# Designing a minibinder for an AMP-binding enzyme C-terminal domain-containing protein

Target, from Actinomycetota: MTITGRLTAVIIRGGENISIAEVEGVLERHPAVRHAVVIGYPDDRLGERVAAVVVAPSDFDLTACRQWFADQAVARFKTPEHVVRVDAIPTLAAGKPDRAALARLLSDSLG

Starting binder: EIDIKELLDIAYELLSEFAIYYRENKGDDKYKLYNFLKERFKRFVYYYLYRKYGIPPEYVDIKKYDKYFEKLFKKILKL

This is the structural model for those sequences.
Amino acid sequence: MTITGRLTAVIIRGGENISIAEVEGVLERHPAVRHAVVIGYPDDRLGERVAAVVVAPSDFDLTACRQWFADQAVARFKTPEHVVRVDAIPTLAAGKPDRAALARLLSDSLG
Amino acid sequence: EIDIKELLDIAYELLSEFAIYYRENKGDDKYKLYNFLKERFKRFVYYYLYRKYGIPPEYVDIKKYDKYFEKLFKKILKL
């Protein structure tokens, strides 16, 4: 299983390309979300599903995320199916997201 | 051997999501919904066959799946 393989342009969910940048933009328009990193994770049925790691208050969760995407009239198939709330996005030198740390955060949260 | 039951179960879930999206954002024209969903169904079939069985799109006779789409569309119209 390779969680780190899809932190780039698109997530492919059931054959549909989902723009990572589009989903991140929708999340960052939420008043409580300071930063978002969108990641695809492996799924036996759909190939990949959408997860988000967000810098937001501790009460920002999947329910809040789903409601926000609905409020923004964004298609359900593009909406994150898993949300990990953090105080700060783990970063490497020069401020790049630490993809290994993000993969671990997501993997731990998924179970 | 292709697991048609799994293919159709997943397709039904995906097409149901797309139908909800379409009705909420594009209107309720049944003919337009049919064409929209048929395109999504074809994309899924190609993706599923490649991912699960390694079958490249050029080897897929997509017309053989039309009967399955018609069945799924009838179920979706009841939603």

All structures and changes in binding described here are computed predictions, not measurements.

## Round 1: I10E/R51K

Is the I10E/R51K variant predicted to retain less affinity than the parent sequence, the best binder so far?

Result: Yes, far less. In the parent, I10 on helix 1 rests against target R45, while R51 on helix 2 hydrogen-bonds to the backbone of target D44 and R45 and touches G47. The variant cannot be placed reliably on the target. Lysine keeps the charge but lacks arginine's broad hydrogen-bonding group, though either replacement could be responsible.

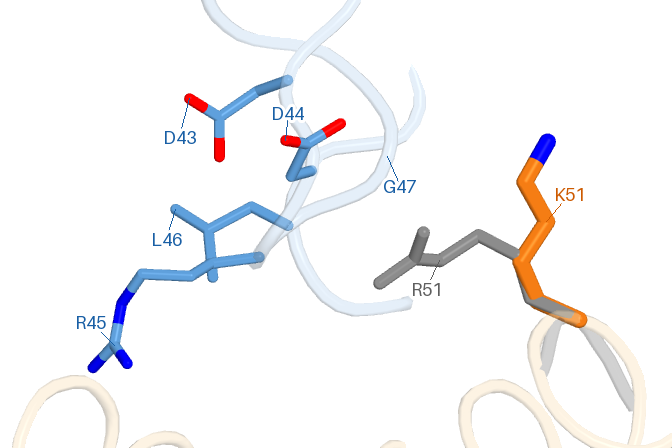
R51K near target D44, R45 and G47, with the variant overlaid on the parent's pose (old side chain gray, new one orange, target residues blue). Throughout, dashed lines are the polar contacts of just the one model drawn; the text counts only contacts that most of the models share.

## Round 2: E13D/Y46R

What is the predicted binding outcome of E13D/Y46R?

Result: An improvement, and this becomes the parent sequence. On helix 1, the shorter D13 keeps the salt bridge that E13 makes with target R45. Binder position 46, on helix 2, has no lasting target contact as either residue. The contacts do not explain the gain.

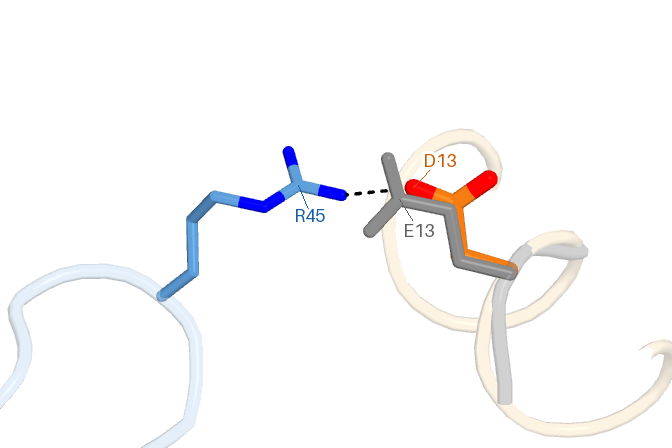
E13D beside target R45.

## Round 3: Y21D

In short, what is the expected effect of Y21D on binding?

Result: It is expected to enhance binding, and is carried forward. Y21, on helix 1, only leans on target A75. D21 keeps that contact and adds both a salt bridge to target R76 and a hydrogen bond to its backbone. Binder E17 and E24 also engage R76. A small acid probably suits this spot because it complements both the arginine's charge and its backbone.

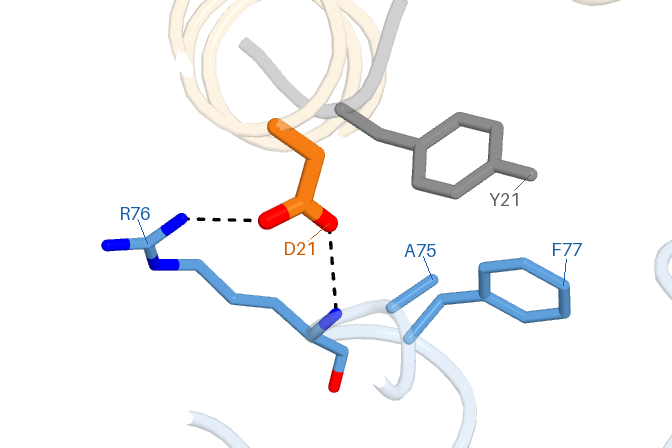
Y21D with target A75, R76 and F77.

## Round 4: I10R/F18Y/R51N

Can I10R/F18Y/R51N out-bind the parent sequence in the prediction?

Result: No, it falls far short, with no dependable binding arrangement. The parent sets I10 against target R45, F18 against target E16 and F77, and R51 against the backbone of target D44. R10 might repel R45, and N51 may be too short to reach, but the effects cannot be separated.

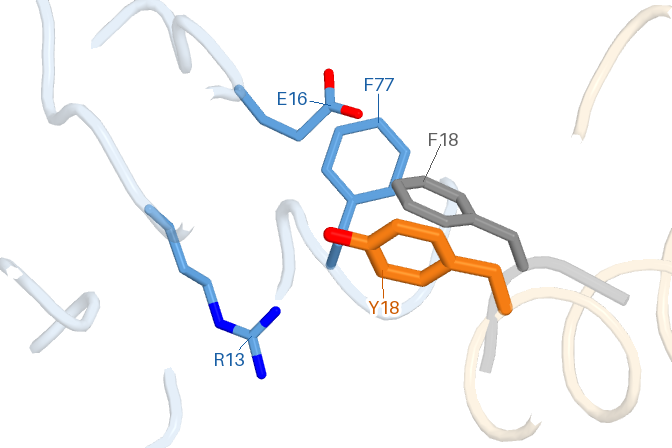
F18Y with target R13, E16 and F77.

## Round 5: E17Q/F18Y/R51A

Does E17Q/F18Y/R51A retain less predicted affinity than the parent sequence?

Result: Yes, much less. On helix 1, neutral Q17 gives up the salt bridge to target R13 and only grazes R76, while Y18 keeps target F77 but loses E16. A51 has neither the backbone hydrogen bond to target D44 nor the contact with G47. Any of these losses could contribute.

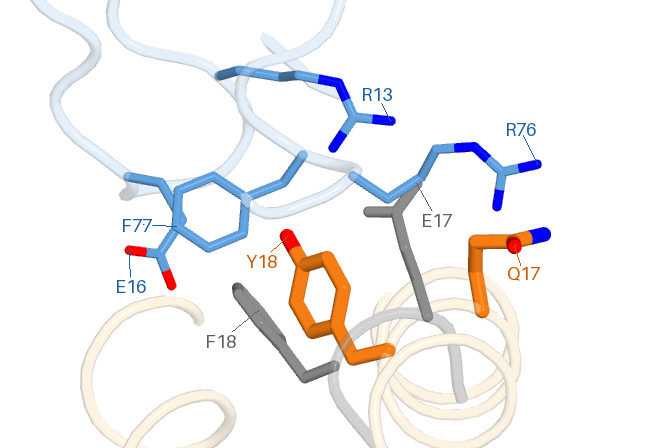
F18Y and E17Q with target R13, E16, R76 and F77.

## Round 6: I10L/R40A

How does modelled binding respond to I10L/R40A?

Result: With a large reduction. L10 still lies against target R45, but A40, on helix 2, cannot form the salt bridge that R40 makes with target E16. Binder D21 also loses its salt bridge to target R76, so the disturbance seems to spread. Neither replacement can be blamed alone.

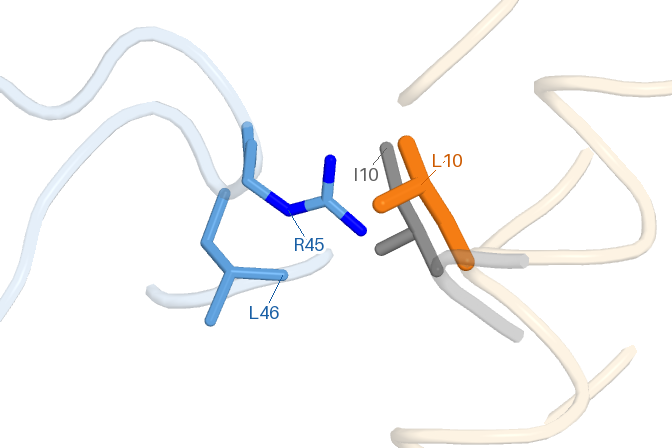
I10L beside target R45 and L46.

## Round 7: N25Q

Briefly, what should N25Q do to binding?

Result: It is expected to have no real effect, and the parent stays. N25, on helix 1, has no persistent target contact, and the longer Q25 merely brushes target A73, V74 and A75. The salt bridge from binder R40 to target E16 also disappears, suggesting that it is not indispensable.

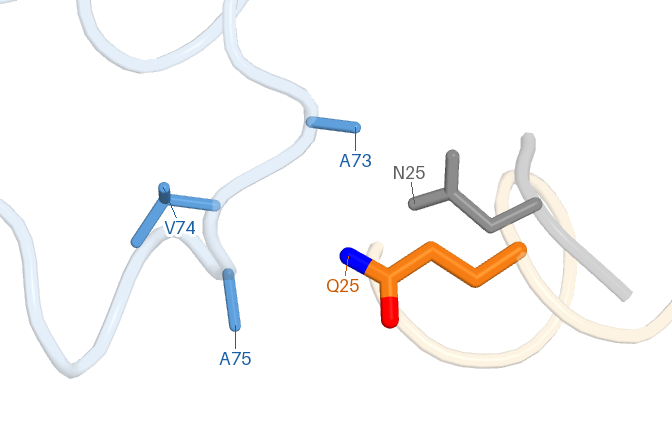
N25Q near target A73, V74 and A75.

## Round 8: N25Q/Y50K

Is N25Q/Y50K predicted to out-bind the parent sequence?

Result: No, they roughly tie, and neither replacement is kept. Q25 again skims target A73 to A75. Binder position 50, on helix 2, makes no sustained contact as tyrosine or lysine, which may explain its tolerance.

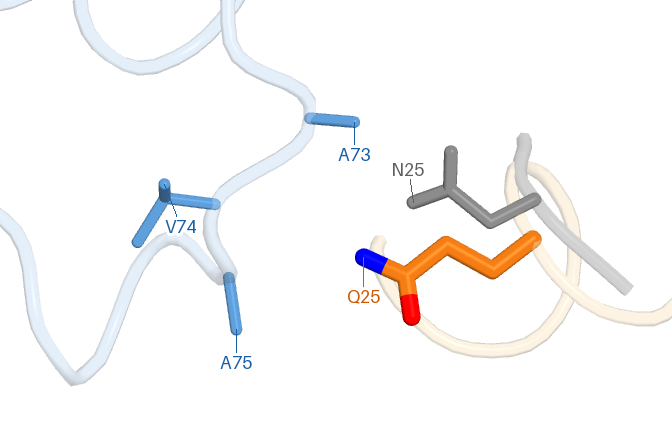
N25Q in the double variant, near target A73, V74 and A75.

## Round 9: I10P/E17Y/R43E

Does the model give I10P/E17Y/R43E less affinity than the parent sequence?

Result: Yes, far less, and its position on the target is uncertain. Proline can distort helix 1 where I10 meets target R45. Y17 lacks the charge that pairs E17 with target R13. On helix 2, E43 puts an acid where R43 forms a salt bridge with target E16. Each is a plausible cause.

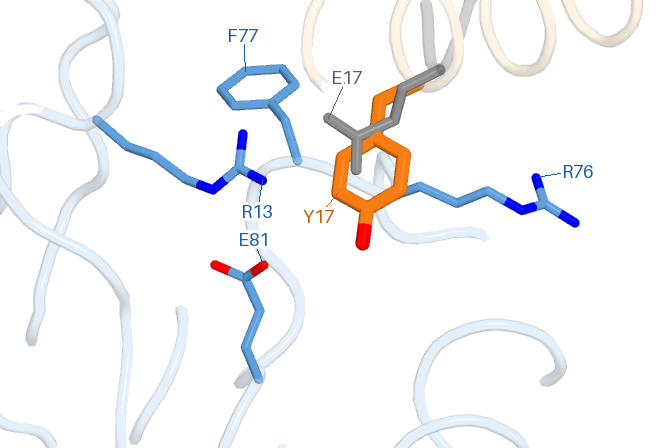
E17Y with target R13, R76, F77 and E81.

## Round 10: L14H/R40H/R51L

What is the computed binding outcome of L14H/R40H/R51L?

Result: A reduction. On helix 1, H14 trades the contact of L14 with target L46 for a backbone hydrogen bond to target G14. H40 hydrogen-bonds to target E16 in place of a salt bridge. L51 loses the bond to the backbone of target D44 and scarcely reaches G47. The new hydrogen bonds apparently do not repay the losses.

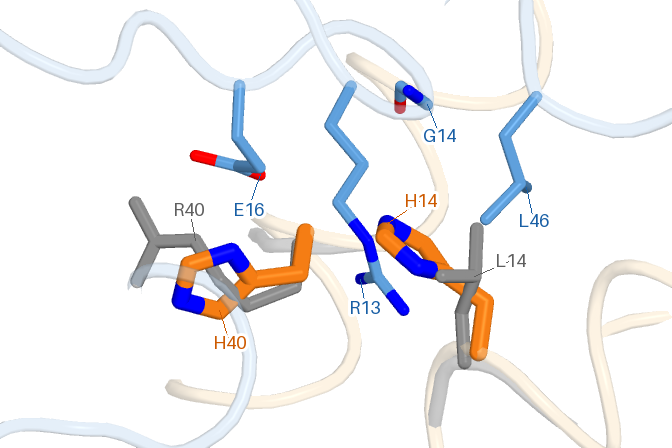
L14H and R40H with target R13, G14, E16 and L46.

## Round 11: F18V

What effect is expected from F18V?

Result: It is expected to diminish binding. The ring of F18 lies against target E16 and F77, whereas V18 holds neither. Being hydrophobic is apparently not enough here, and the side chain must also span the gap.

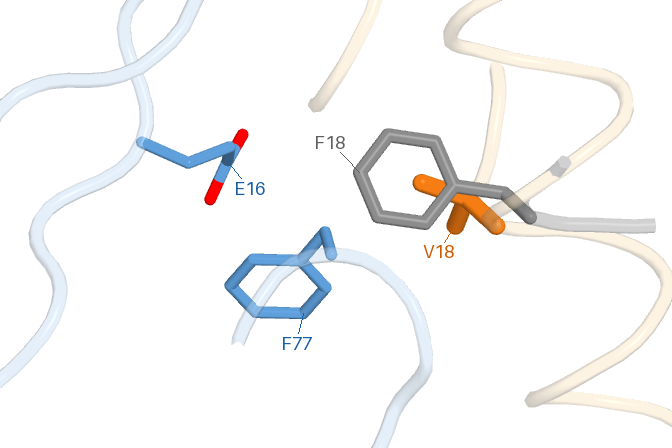
F18V with target E16 and F77.

## Round 12: F18H/I20L/Y59E

Can F18H/I20L/Y59E beat the parent sequence in predicted binding?

Result: Yes, it can, and it becomes the new parent. H18 keeps a ring against target E16 and F77 and adds a hydrogen bond to E16. Along the same helix, L20 settles against target R76, which I20 hardly reaches. Binder position 59, in a loop, has no stable target contact before or after. H18 and L20 both offer likely explanations, but neither is tested alone.

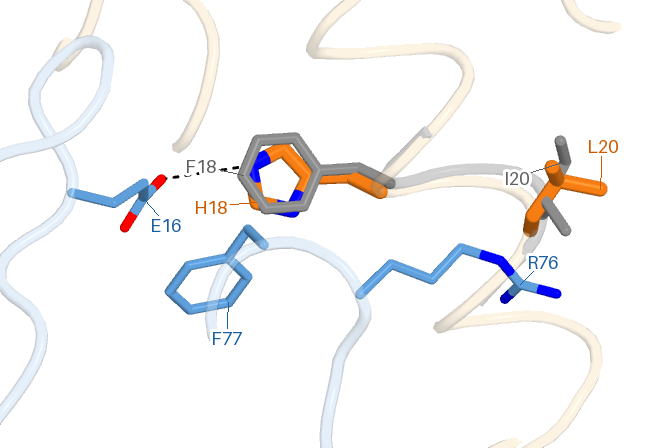
F18H and I20L with target E16, R76 and F77.

## Round 13: L14F/E24W

Is L14F/E24W expected to hold less affinity than the parent sequence?

Result: Yes, it holds less. The bulkier F14 leaves target L46 for G14 and E16, and binder H18 loses its hydrogen bond to E16, perhaps through crowding. On helix 1, W24 forfeits the salt bridge from E24 to target R76 for a glancing touch on A73. Either change could account for the decline.

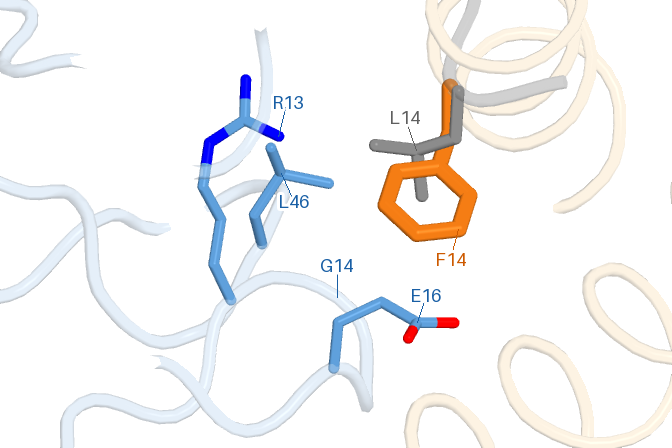
L14F with target R13, G14, E16 and L46.

## Round 14: E17D

What happens to predicted binding with E17D?

Result: No meaningful shift, so the parent stays. The shorter D17 remains against target R76 but loses F77 and the salt bridge to R13. Binder R43 gains a hydrogen bond to the backbone of target G15, which may compensate. The R13 bridge appears dispensable.

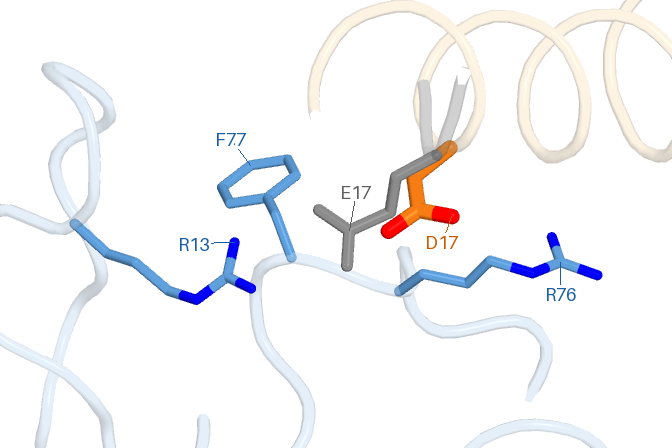
E17D with target R13, R76 and F77.

## Round 15: D21Q/E24D/R51L

Put briefly, how should D21Q/E24D/R51L affect binding?

Result: It is expected to diminish binding sharply. Q21 keeps the hydrogen bond to the backbone of target R76 but not the salt bridge, and D24 loses its bridge to R76 too. L51 cannot hydrogen-bond to the backbone of target D44 and R45. Weakening two separate patches together probably explains the size of the drop.

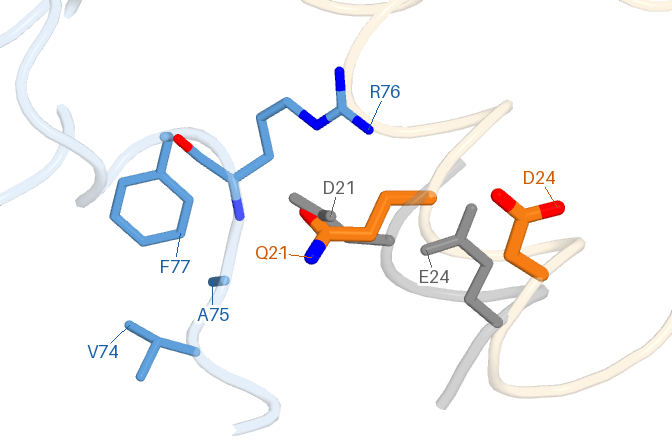
D21Q and E24D with target V74, A75, R76 and F77.

## Round 16: E17P

Can the E17P variant out-bind the parent sequence in the model?

Result: No, it falls short. P17 touches target R76 but loses R13 and F77, just as D17 does without penalty. The cost therefore probably comes from proline straining helix 1, or from removing the negative charge near the target's arginines.

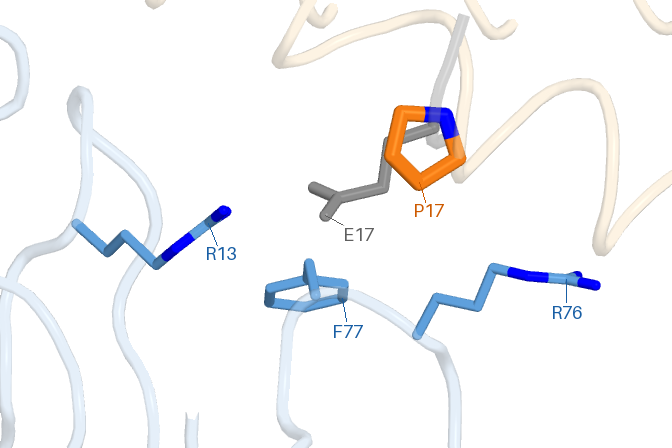
E17P with target R13, R76 and F77.

## Round 17: E24D/R51A

Does E24D/R51A keep less computed affinity than the parent sequence?

Result: Yes, it keeps less. Here D24 preserves the salt bridge to target R76. A51 loses the hydrogen bonds to the backbone of target D44 and R45 and the contact with G47. Neighboring binder K52 also releases the backbone of D44, so the contacts point toward position 51.

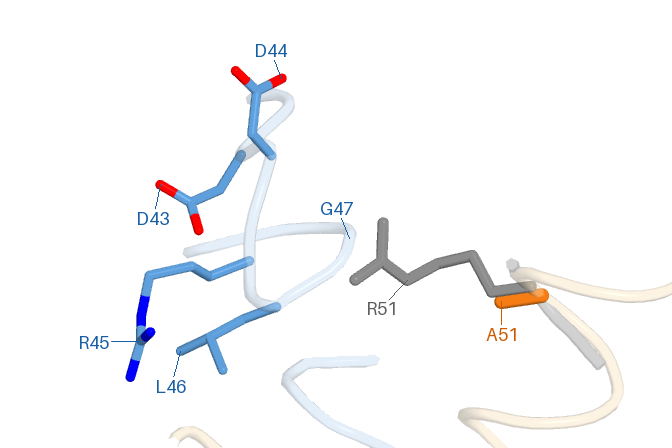
R51A near target D44, R45 and G47.

## Round 18: E24D

What is the predicted binding outcome of E24D alone?

Result: No meaningful shift, and the parent stays. D24 forms a salt bridge with target R76 just as E24 does, so either acid seems to serve. This implicates R51A in the decline of round 17.

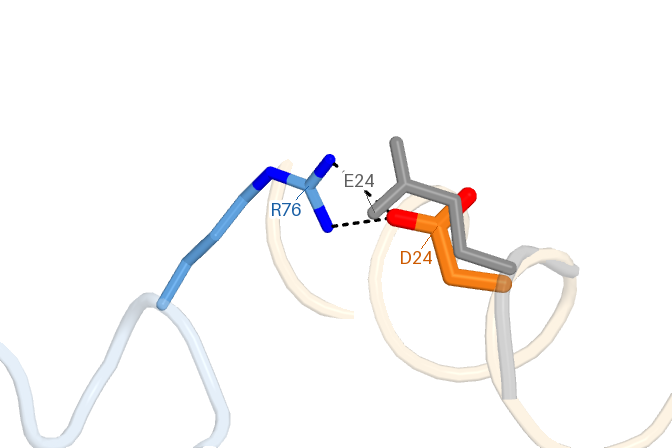
E24D beside target R76.

## The best design

The best design comes from round 12 and carries E13D/F18H/I20L/Y21D/Y46R/Y59E. It is predicted to bind far better than the starting binder, with a confidently modelled interface.

Final sequence: EIDIKELLDIAYDLLSEHALDYRENKGDDKYKLYNFLKERFKRFVRYYLYRKYGIPPEEVDIKKYDKYFEKLFKKILKL

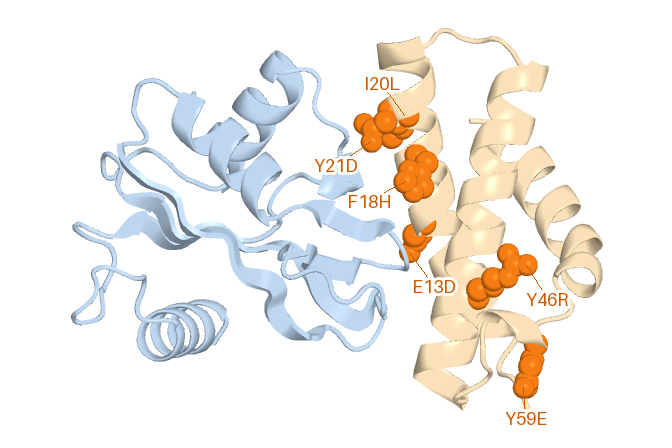
The whole final complex, with the target pale blue, the binder pale orange and side chains that differ from the start as orange spheres.

## What this target wants from a binder

On helix 1, the predictions favor acids facing the target's arginines. The clearest case is D21, which engages both the side chain and the backbone of target R76. Either acid serves at binder positions 17 and 24, and D13 pairs with target R45. Position 18 favors a ring that reaches target E16 and F77, with histidine adding a hydrogen bond. The best design also sets I10, L14 and L20 against target R45, L46 and R76, respectively.

On helix 2, the predictions favor arginine at 51, bonding to the backbone of target D44 and R45 with K52 alongside. Binder R40 and R43 pair with target E16, while F44 and Y47 cover the target's loop at G14 and G15. Those two aromatics are never varied, so their importance is untested.

The predictions argue against valine at 18, proline at 17 and loss of R51. Every variant that alters I10, L14 or R43 also fares worse, though always with other replacements present, so the case for preserving them is less certain.